Substitutions in a nanobody modelled against a Streptomyces BON domain-containing protein

Target, a BON domain-containing protein from Streptomyces (possibly one domain of it): MTDASASPPTGAANLDYRVAHLAEHLASGPLGELGVRVELRGDAVLLTGTVPSAQCRDEILARAREELAGHPVHSDMLVAGTSSPDHGEDLT

Starting nanobody (VHH): EVQLVESGGGLVQAGGSLRLSCAASGFAVSNAITTWYRQAPGKEREWVAAINRGGDTDYADSVKGRFTISRDNSKNTVYLQMNSLKPEDTAVYYCNVVIMEGNIVAGVYWGQGTQVTVSS

A model of the two together, with the target as the first chain:
């Protein structure tokens, strides 16, 4: 096994370490420019922010689930151009 | 501005000891998860040890019993005490911080690294 990954040890009980590793990975990769925010919610993680496509959202979510295996991962990420304003002052 | 400065690396004989320091500015180390990584030539970066906001620590199997991570909040510094050093510990050692604001990740930063060389 030549997996020289920077991952925390398998079975690390503390969610903080897995979240820290996920955050580092997102910040150092091409996805780090997307403004995705990582939040701990008890035993779960919430991802928020706006991403340019559904494919990008799905890639980020898949990677997060890999990093946080065994912990719930929730997505509230929005794909650009799918949000609606609350009021009709947005004319273009 | 967030800065991390690693120090304490050097050349040491097998069986010897070094203490690495990661001195932080721009945030309190008590609000961050601090991780030491290392990278040997031709190898991928390896996770070594971490300390979370509450002071809990964890270690890679290859360093357990030999390395100790600790934190001094009054000096805003995280340490890696490395004992019983082996040639396979030779690498550039990096500190990484994931800064938290409450339960939200606020930023991720790296130091520039410090070289550790263990001669047989």
């Amino acid at each position: 096994m030549t997996d020289a990954s920077a991952s925390p040890p398998t079975g690390a009980a503390n969610l903080d370490y897995r979240v820290a590793h996920l955050a580092e990975h997102l910040a150092s990769g091409p996805l780090g420019e997307l403004g995705v925010r990582v939040e701990l919610r008890g035993d779960a993680v919430l991802l928020t922010g706006t991403v340019p496509s559904a494919q990008c959202r799905d890639e980020i979510l898949a990677r997060a689930r890999e990093e946080l295996a065994g912990h719930p991962v929730h997505s509230d990420m929005l794909v650009a151009g799918t949000s609606s304003p609350d009021h009709g002052e947005d004319l273009t | 501005e967030v800065q991390l400065v690693e120090s304490g690396g050097g050349l040491v004989q097998a069986g010897g000891s070094l203490r690495l320091s990661c001195a932080a500015s721009g945030f309190a180390v008590s609000n961050a998860i601090t991780t030491w990584y290392r990278q040997a030539p031709g190898k991928e970066r390896e996770w070594v040890a971490a300390i979370n906001r509450g002071g809990d620590t964890d270690y890679a199997d290859s360093v357990k019993g030999r390395f100790t991570i600790s934190r001094d909040n009054s000096k805003n510094t995280v340490y890696l005490q490395m004992n019983s050093l082996k040639p396979e510990d030779t690498a550039v050692y990096y500190c990484n911080v994931v800064i938290m604001e409450g339960n939200i990740v606020a930023g991720v930063y790296w130091g520039q690294g410090t070289q550790v060389t263990v001669s047989s």

Residues are numbered sequentially along each chain, without an antibody numbering scheme. The site on the target comprises a helical face, running from Ala13 to Ser28, and a neighbouring strand, Arg37 to Leu40. In the starting design, the nanobody's CDR1 and CDR2 loops gather around target Asp16 and Tyr17, while CDR3 crosses the helix and pairs with the strand. Framework Arg45 and Trp110 meet target Glu24, and framework Trp47 lies against the target's N-terminal segment.

All structures and binding outcomes described here are computational estimates, and none has been measured. Each round alters the parent, meaning the best design so far, and is compared with it.

Round 1 tests N52Y+V98I. In the parent, Asn52 of CDR2 rests against target Asp16 and Tyr17, and Val98 of CDR3 against target Ala20 and Ala23. The variant ranks far worse and yields no reliable model of the complex. Both side chains grow, so crowding against the helix is plausible, but the effect cannot be assigned to either.

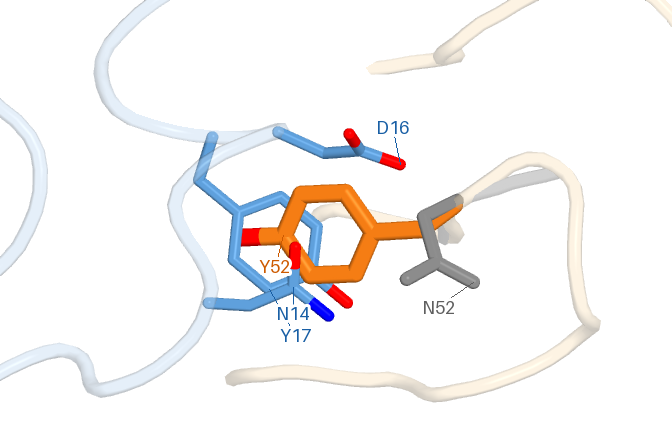
N52Y overlaid on the parent's pose near target Asn14, Asp16 and Tyr17, with the old side chain in gray, the new one in orange and target residues in blue. Each close-up shows one of several predicted models, with close polar atoms joined by dashes; the text goes by what most predictions agree on, which may be fewer bonds.

Round 2 makes the single substitution V98L, at the valine facing target Ala20 and Ala23. This is predicted to diminish binding sharply, and no convincing bound arrangement emerges. Leucine is also hydrophobic, but it is longer and branches farther from the backbone. Alanines let a helix approach closely, which probably leaves little room for extra reach.

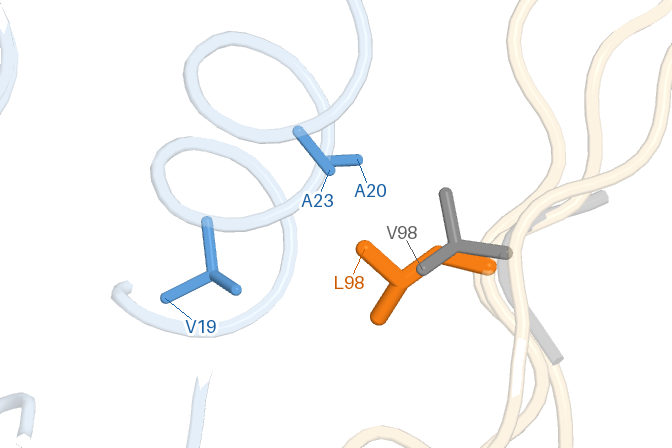
V98L beside target Val19, Ala20 and Ala23.

In round 3, V98W+I104Y replaces the same valine along with CDR3 Ile104, which lies against Arg37 and Glu39 of the target strand. The design ranks far worse, with its placement on the target unresolved. Tryptophan is unlikely to fit where leucine apparently does not, and the tyrosine's own effect remains unknown.

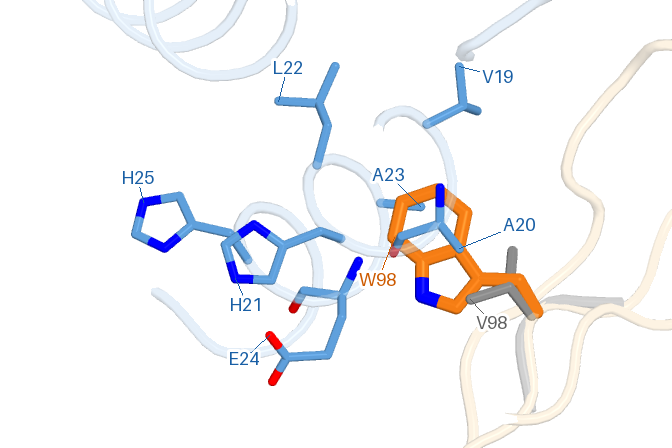
V98W overlaid on the parent's pose, with the target helix from Val19 to His25.

Round 4 introduces V108G in CDR3, where the valine contacts target Ala23, Glu24 and Ala27. The substitution is predicted to diminish binding. Gly108 keeps no consistent contact with the target, and the salt bridge from nanobody Arg45 to target Glu24 disappears. Removing the side chain likely uncovers a nonpolar patch and loosens the loop.

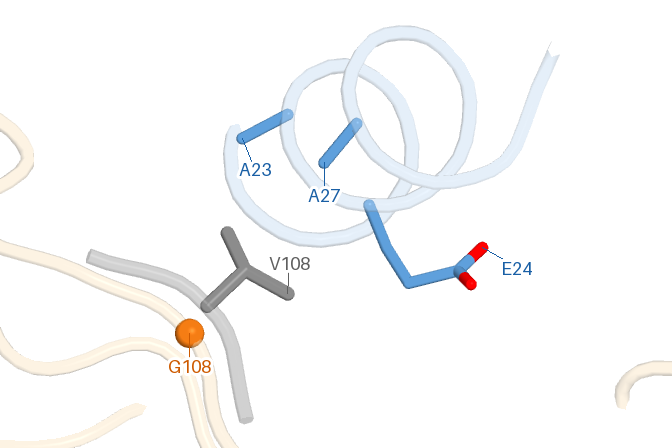
V108G near target Ala23, Glu24 and Ala27.

Round 5 combines V105R+V108A. Val105 of CDR3 touches target Ala23 and Val38 and forms a main-chain hydrogen bond with the latter, while Val108 covers the adjacent helix surface. Predicted binding falls steeply, and the complex cannot be modelled with confidence. A long, charged arginine may be ill suited to the junction of helix and strand, and alanine offers less surface than valine, but the two effects are not separated.

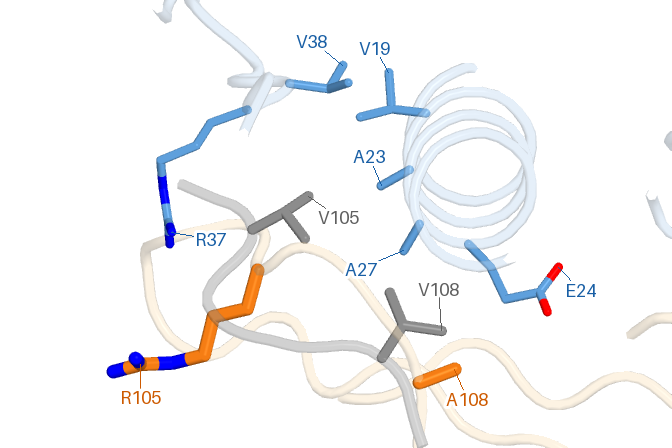
V105R+V108A with target Val19, Ala23, Glu24, Ala27, Arg37 and Val38.

Round 6 examines N52S alone, shortening the residue that meets target Asp16 and Tyr17. The variant ranks about level with the parent, which is retained. Ser52 still touches Tyr17 but no longer Asp16, and nanobody Trp47 loses contact with target Ser7. A small polar residue seems sufficient here, and the lost contacts appear to matter little.

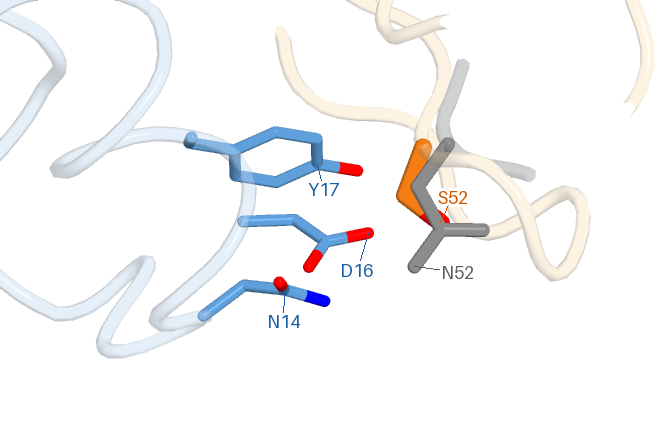
N52S beside target Asn14, Asp16 and Tyr17.

Round 7 uses N52S+N103G, adding a change at CDR3 Asn103, which both lies against target Leu40 and hydrogen-bonds with it backbone to backbone. This pair ranks worse. Gly103 preserves the bond but not the packing, Ser52 again touches only Tyr17, and nanobody Ile33 loses its contact with that tyrosine. Since N52S alone is neutral, the glycine is the likelier cause, perhaps through lost surface and added flexibility.

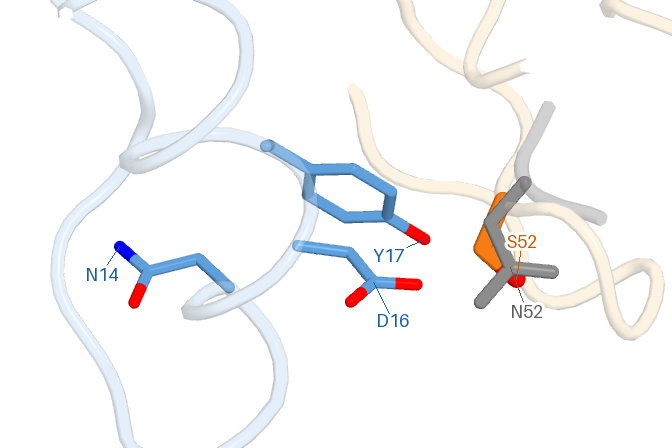
N52S in the round 7 variant, with target Asn14, Asp16 and Tyr17.

For round 8 the substitutions are A50I+V108I. Ala50 of CDR2 touches target Tyr17, and Val108 spans target Ala23, Glu24 and Ala27. The combination is predicted to diminish binding. The nanobody shifts, with Ile50 still on Tyr17 but Ile108 reaching only Ala23. Nanobody Trp47 gains contact with Tyr17, while Asn52 loses it and Ile33 leaves both Tyr17 and Ala20. Added bulk at either position may displace the nanobody from the helix.

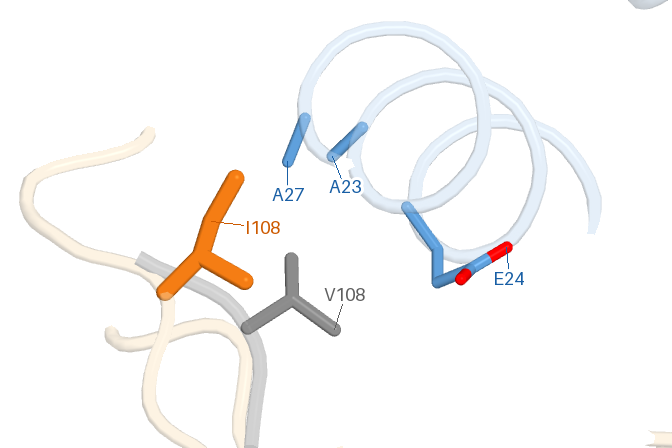
V108I near target Ala23, Glu24 and Ala27.

Round 9 tests T57G in CDR2, where the threonine's backbone forms a hydrogen bond to target Tyr17. Predicted binding is essentially unchanged, and the parent is kept. Gly57 only grazes Tyr17, and in a shifted pose framework Tyr37 meets target His21 while Trp47 loses target Ser7 and Pro9. The hydrogen bond may be dispensable, or the new contact may offset its loss.

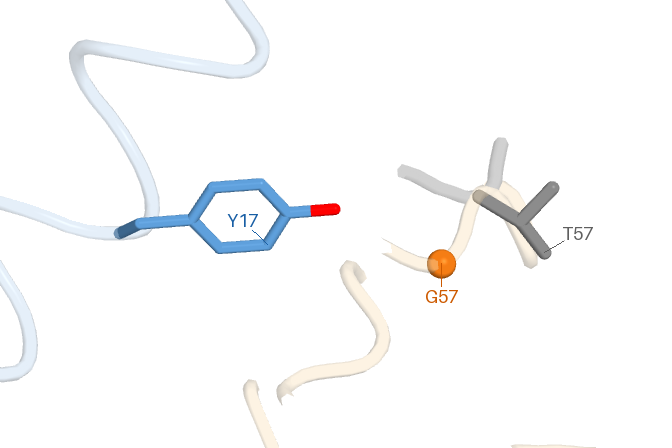
T57G beside target Tyr17.

Round 10 brings in A50R+N96T. Ala50 rests on target Tyr17, and Asn96, at the base of CDR3, makes only marginal contact with target Glu24. The pair is predicted to boost binding and becomes the new parent. Arg50 lies against Tyr17, to which the backbone of nanobody Asn52 now hydrogen-bonds. Thr96 packs against Glu24, as does nanobody Tyr37, which also hydrogen-bonds to it. The Arg45 salt bridge is lost, as are Trp47's contacts with target Ser7 and Pro8. Arginine can lie favorably along an aromatic ring, and the compact threonine may help seat Glu24 against Tyr37, but neither substitution can be credited alone.

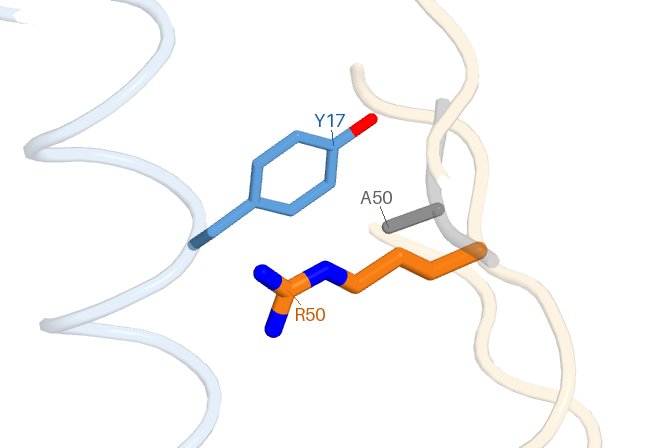
A50R beside target Tyr17.

Round 11 applies N52S+R53P to this parent, in which Asn52 contacts target Tyr17 and CDR2 Arg53 forms a salt bridge with target Asp16. The result ranks far worse, without a dependable pose. Proline removes the positive charge and constrains the backbone, making it the stronger suspect, although serine at position 52 was found neutral only in the earlier parent.

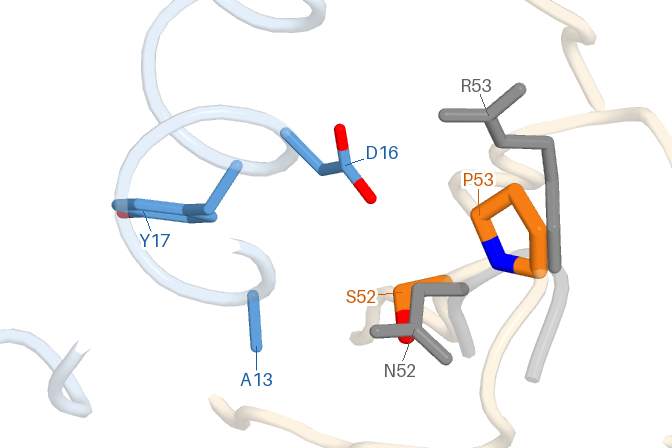
N52S+R53P with target Ala13, Asp16 and Tyr17.

In round 12, R50S+N103K alters the residues that lie against target Tyr17 and Leu40, respectively. The variant ranks worse. Ser50 still touches Tyr17, Lys103 keeps both the packing and the backbone bond with Leu40, and the backbone of nanobody Thr57 gains a hydrogen bond to Tyr17. These contacts do not explain the decline, though serine presumably covers less of the ring than arginine.

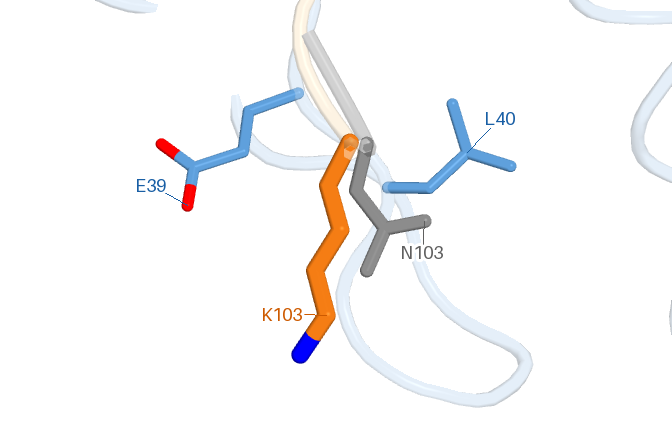
N103K near target Glu39 and Leu40.

Round 13 makes R50F alone, at the arginine alongside target Tyr17. It is predicted to diminish binding. Phe50 contacts target Asp16 as well as Tyr17, but the pose moves, Ile33 and Asn52 of the nanobody both come off Tyr17, and the Asn52 backbone bond breaks. A rigid ring seems to disturb the arrangement around the tyrosine, whereas the flexible arginine can conform to it.

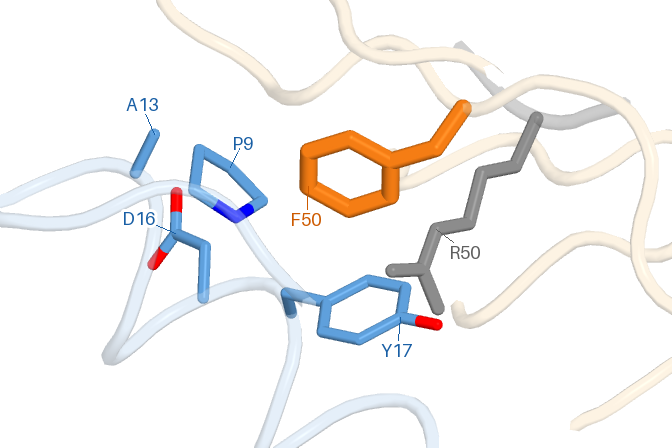
R50F with target Pro9, Ala13, Asp16 and Tyr17.

Round 14 tests V105M, at the valine that touches target Ala23 and pairs with target Val38. A large loss of binding is predicted, and no trustworthy complex is obtained. Methionine keeps the nonpolar character, so shape is the likelier problem. It is longer than valine and lacks the beta branching that favors a strand conformation.

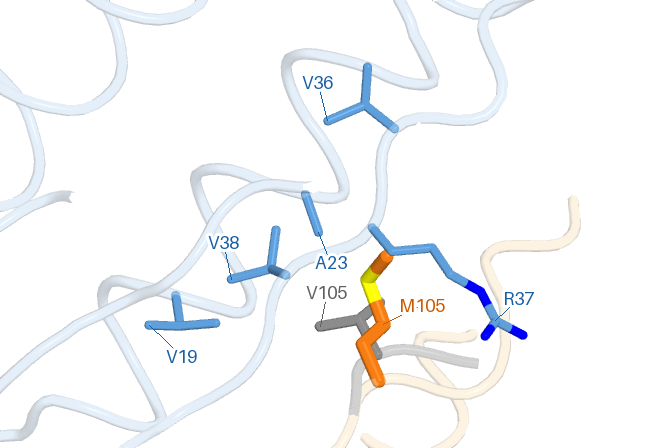
V105M with target Val19, Ala23, Val36, Arg37 and Val38.

Round 15 introduces N52I+D56F at two CDR2 residues whose backbones hydrogen-bond to target Tyr17, with Asn52 also resting against it. The design ranks far worse. Ile52 now touches target Ala13 and Asp16, Phe56 lies on target Pro9, and both have left Tyr17, as has nanobody Ile33. Target Glu24 gains a hydrogen bond from nanobody Thr35 and a salt bridge from Arg50. The hydrophobic pair appears to dismantle the tyrosine's surroundings, at a cost the new polar contacts do not repay.

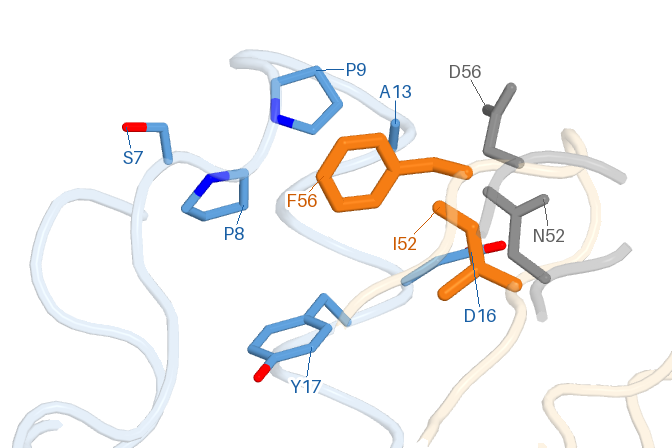
N52I+D56F with target Ser7, Pro8, Pro9, Ala13, Asp16 and Tyr17.

In round 16, D58N replaces a CDR2 aspartate that lies against target Tyr17 with its neutral amide counterpart. Predicted binding diminishes. Asn58 keeps the same contact, so the packing offers no explanation. The negative charge may matter, possibly by helping to position nearby nanobody Arg50.

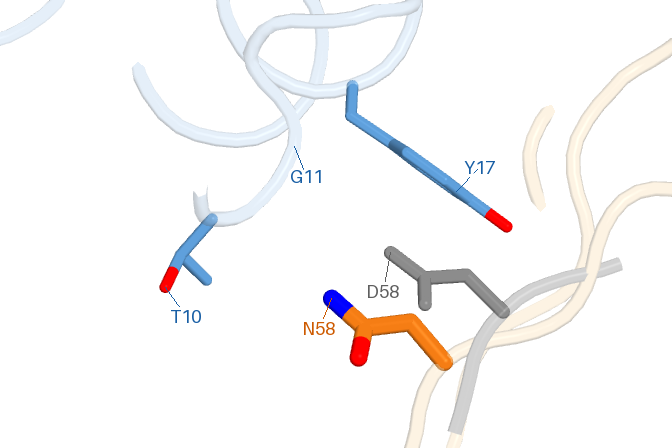
D58N near target Thr10, Gly11 and Tyr17.

Round 17 pairs N52Y+I104L. In the parent, Asn52 engages target Tyr17 and Ile104 touches target Glu39. The variant ranks far worse, and its binding mode is left uncertain. Both designs with Tyr52 fare this way, which suggests that the ring is too large for the position, but each carries a second substitution that could be responsible.

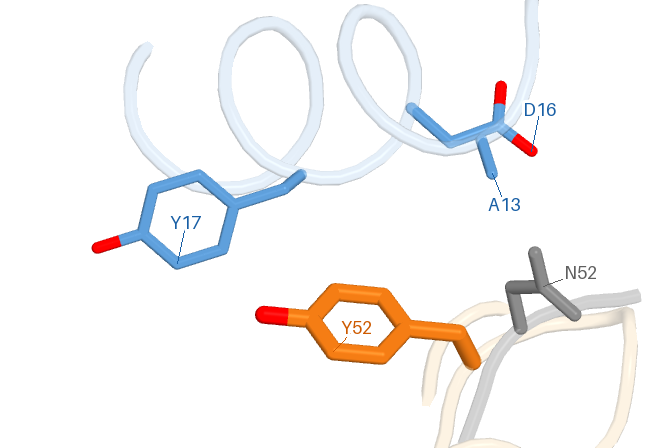
N52Y with target Ala13, Asp16 and Tyr17.

Round 18 examines V108M, at the valine over target Ala23, Glu24 and Ala27. This is predicted to diminish binding greatly, with no credible pose. Taken with the poorer ranking of glycine, it suggests a shallow patch that needs covering but cannot accept a long side chain. The paired alanine and isoleucine variants are consistent with that reading.

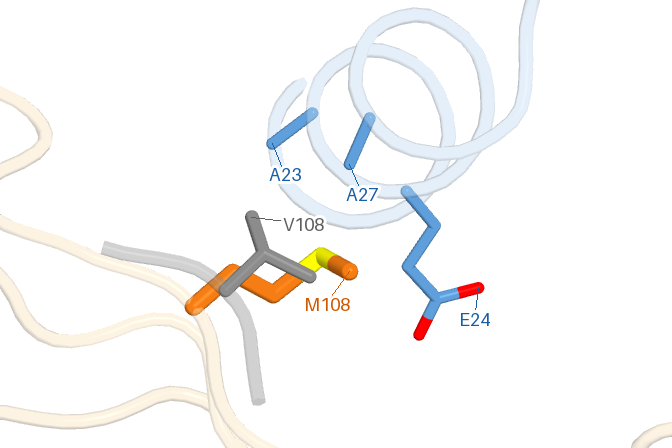
V108M beside target Ala23, Glu24 and Ala27.

Round 19 makes V105T, where the valine contacts target Ala23 and Val38 and shares a backbone hydrogen bond with Val38. The substitution is predicted to boost binding and is carried forward. Thr105 keeps all of these interactions, while its hydroxyl bonds to the Val38 backbone and its own backbone bonds to target Arg37. Glu101 of CDR3 also gains a salt bridge with that arginine. Threonine has nearly the shape of valine, so it likely fits where methionine and arginine do not while adding a polar partner for the strand edge.

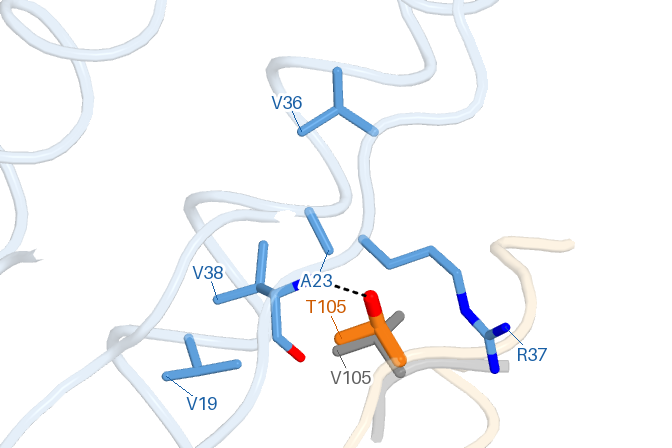
V105T with target Val19, Ala23, Val36, Arg37 and Val38.

The best design overall carries A50R+N96T+V105T. It ranks better than the starting nanobody, and its interface is predicted with moderate confidence.

Final nanobody: EVQLVESGGGLVQAGGSLRLSCAASGFAVSNAITTWYRQAPGKEREWVARINRGGDTDYADSVKGRFTISRDNSKNTVYLQMNSLKPEDTAVYYCTVVIMEGNITAGVYWGQGTQVTVSS

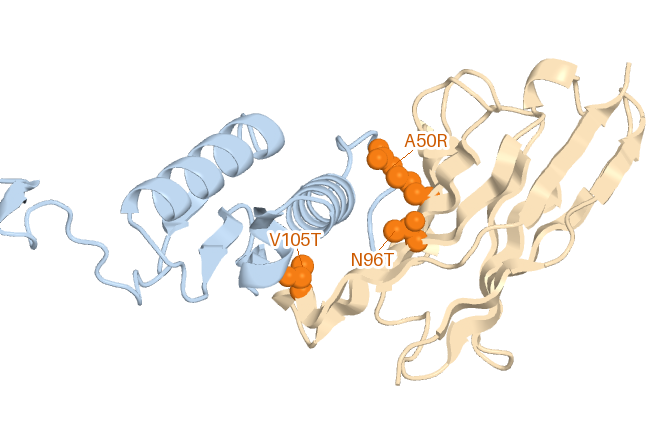
The final complex, with the target in pale blue, the nanobody in pale orange and side chains that differ from the start as orange spheres.

The predictions favor a binder that surrounds target Tyr17, fits closely over the alanines of the helix and pairs with the neighbouring strand. Around Tyr17, the preferred nanobody residues are Ile33, a flexible arginine at 50, a small polar residue at 52 and aspartate at 58, with backbone hydrogen bonds from 50, 52 and 56. Arg53 supplies a countercharge for target Asp16. Target Glu24 is met by Tyr37 and Thr96 of the nanobody, although the threonine's benefit is seen only together with Arg50.

Over target Ala20, Ala23 and Ala27, the models favor short, beta-branched side chains, namely valine at nanobody positions 98 and 108. Along the strand, they favor backbone pairing from positions 103 and 105, with a side chain at 103 to cover target Leu40 and threonine at 105 to add a bond to the target backbone. Nanobody Glu101 complements target Arg37.

The clearest things to avoid are longer side chains at 98, 105 and 108, even hydrophobic ones, along with glycine at 108, phenylalanine at 50 and loss of the charge at 58. Bulky residues at 52 and 56, proline at 53 and glycine at 103 also appear unfavorable, though only in combinations. Overall, the predictions reward close shape matching and well-placed polar groups over added hydrophobic bulk.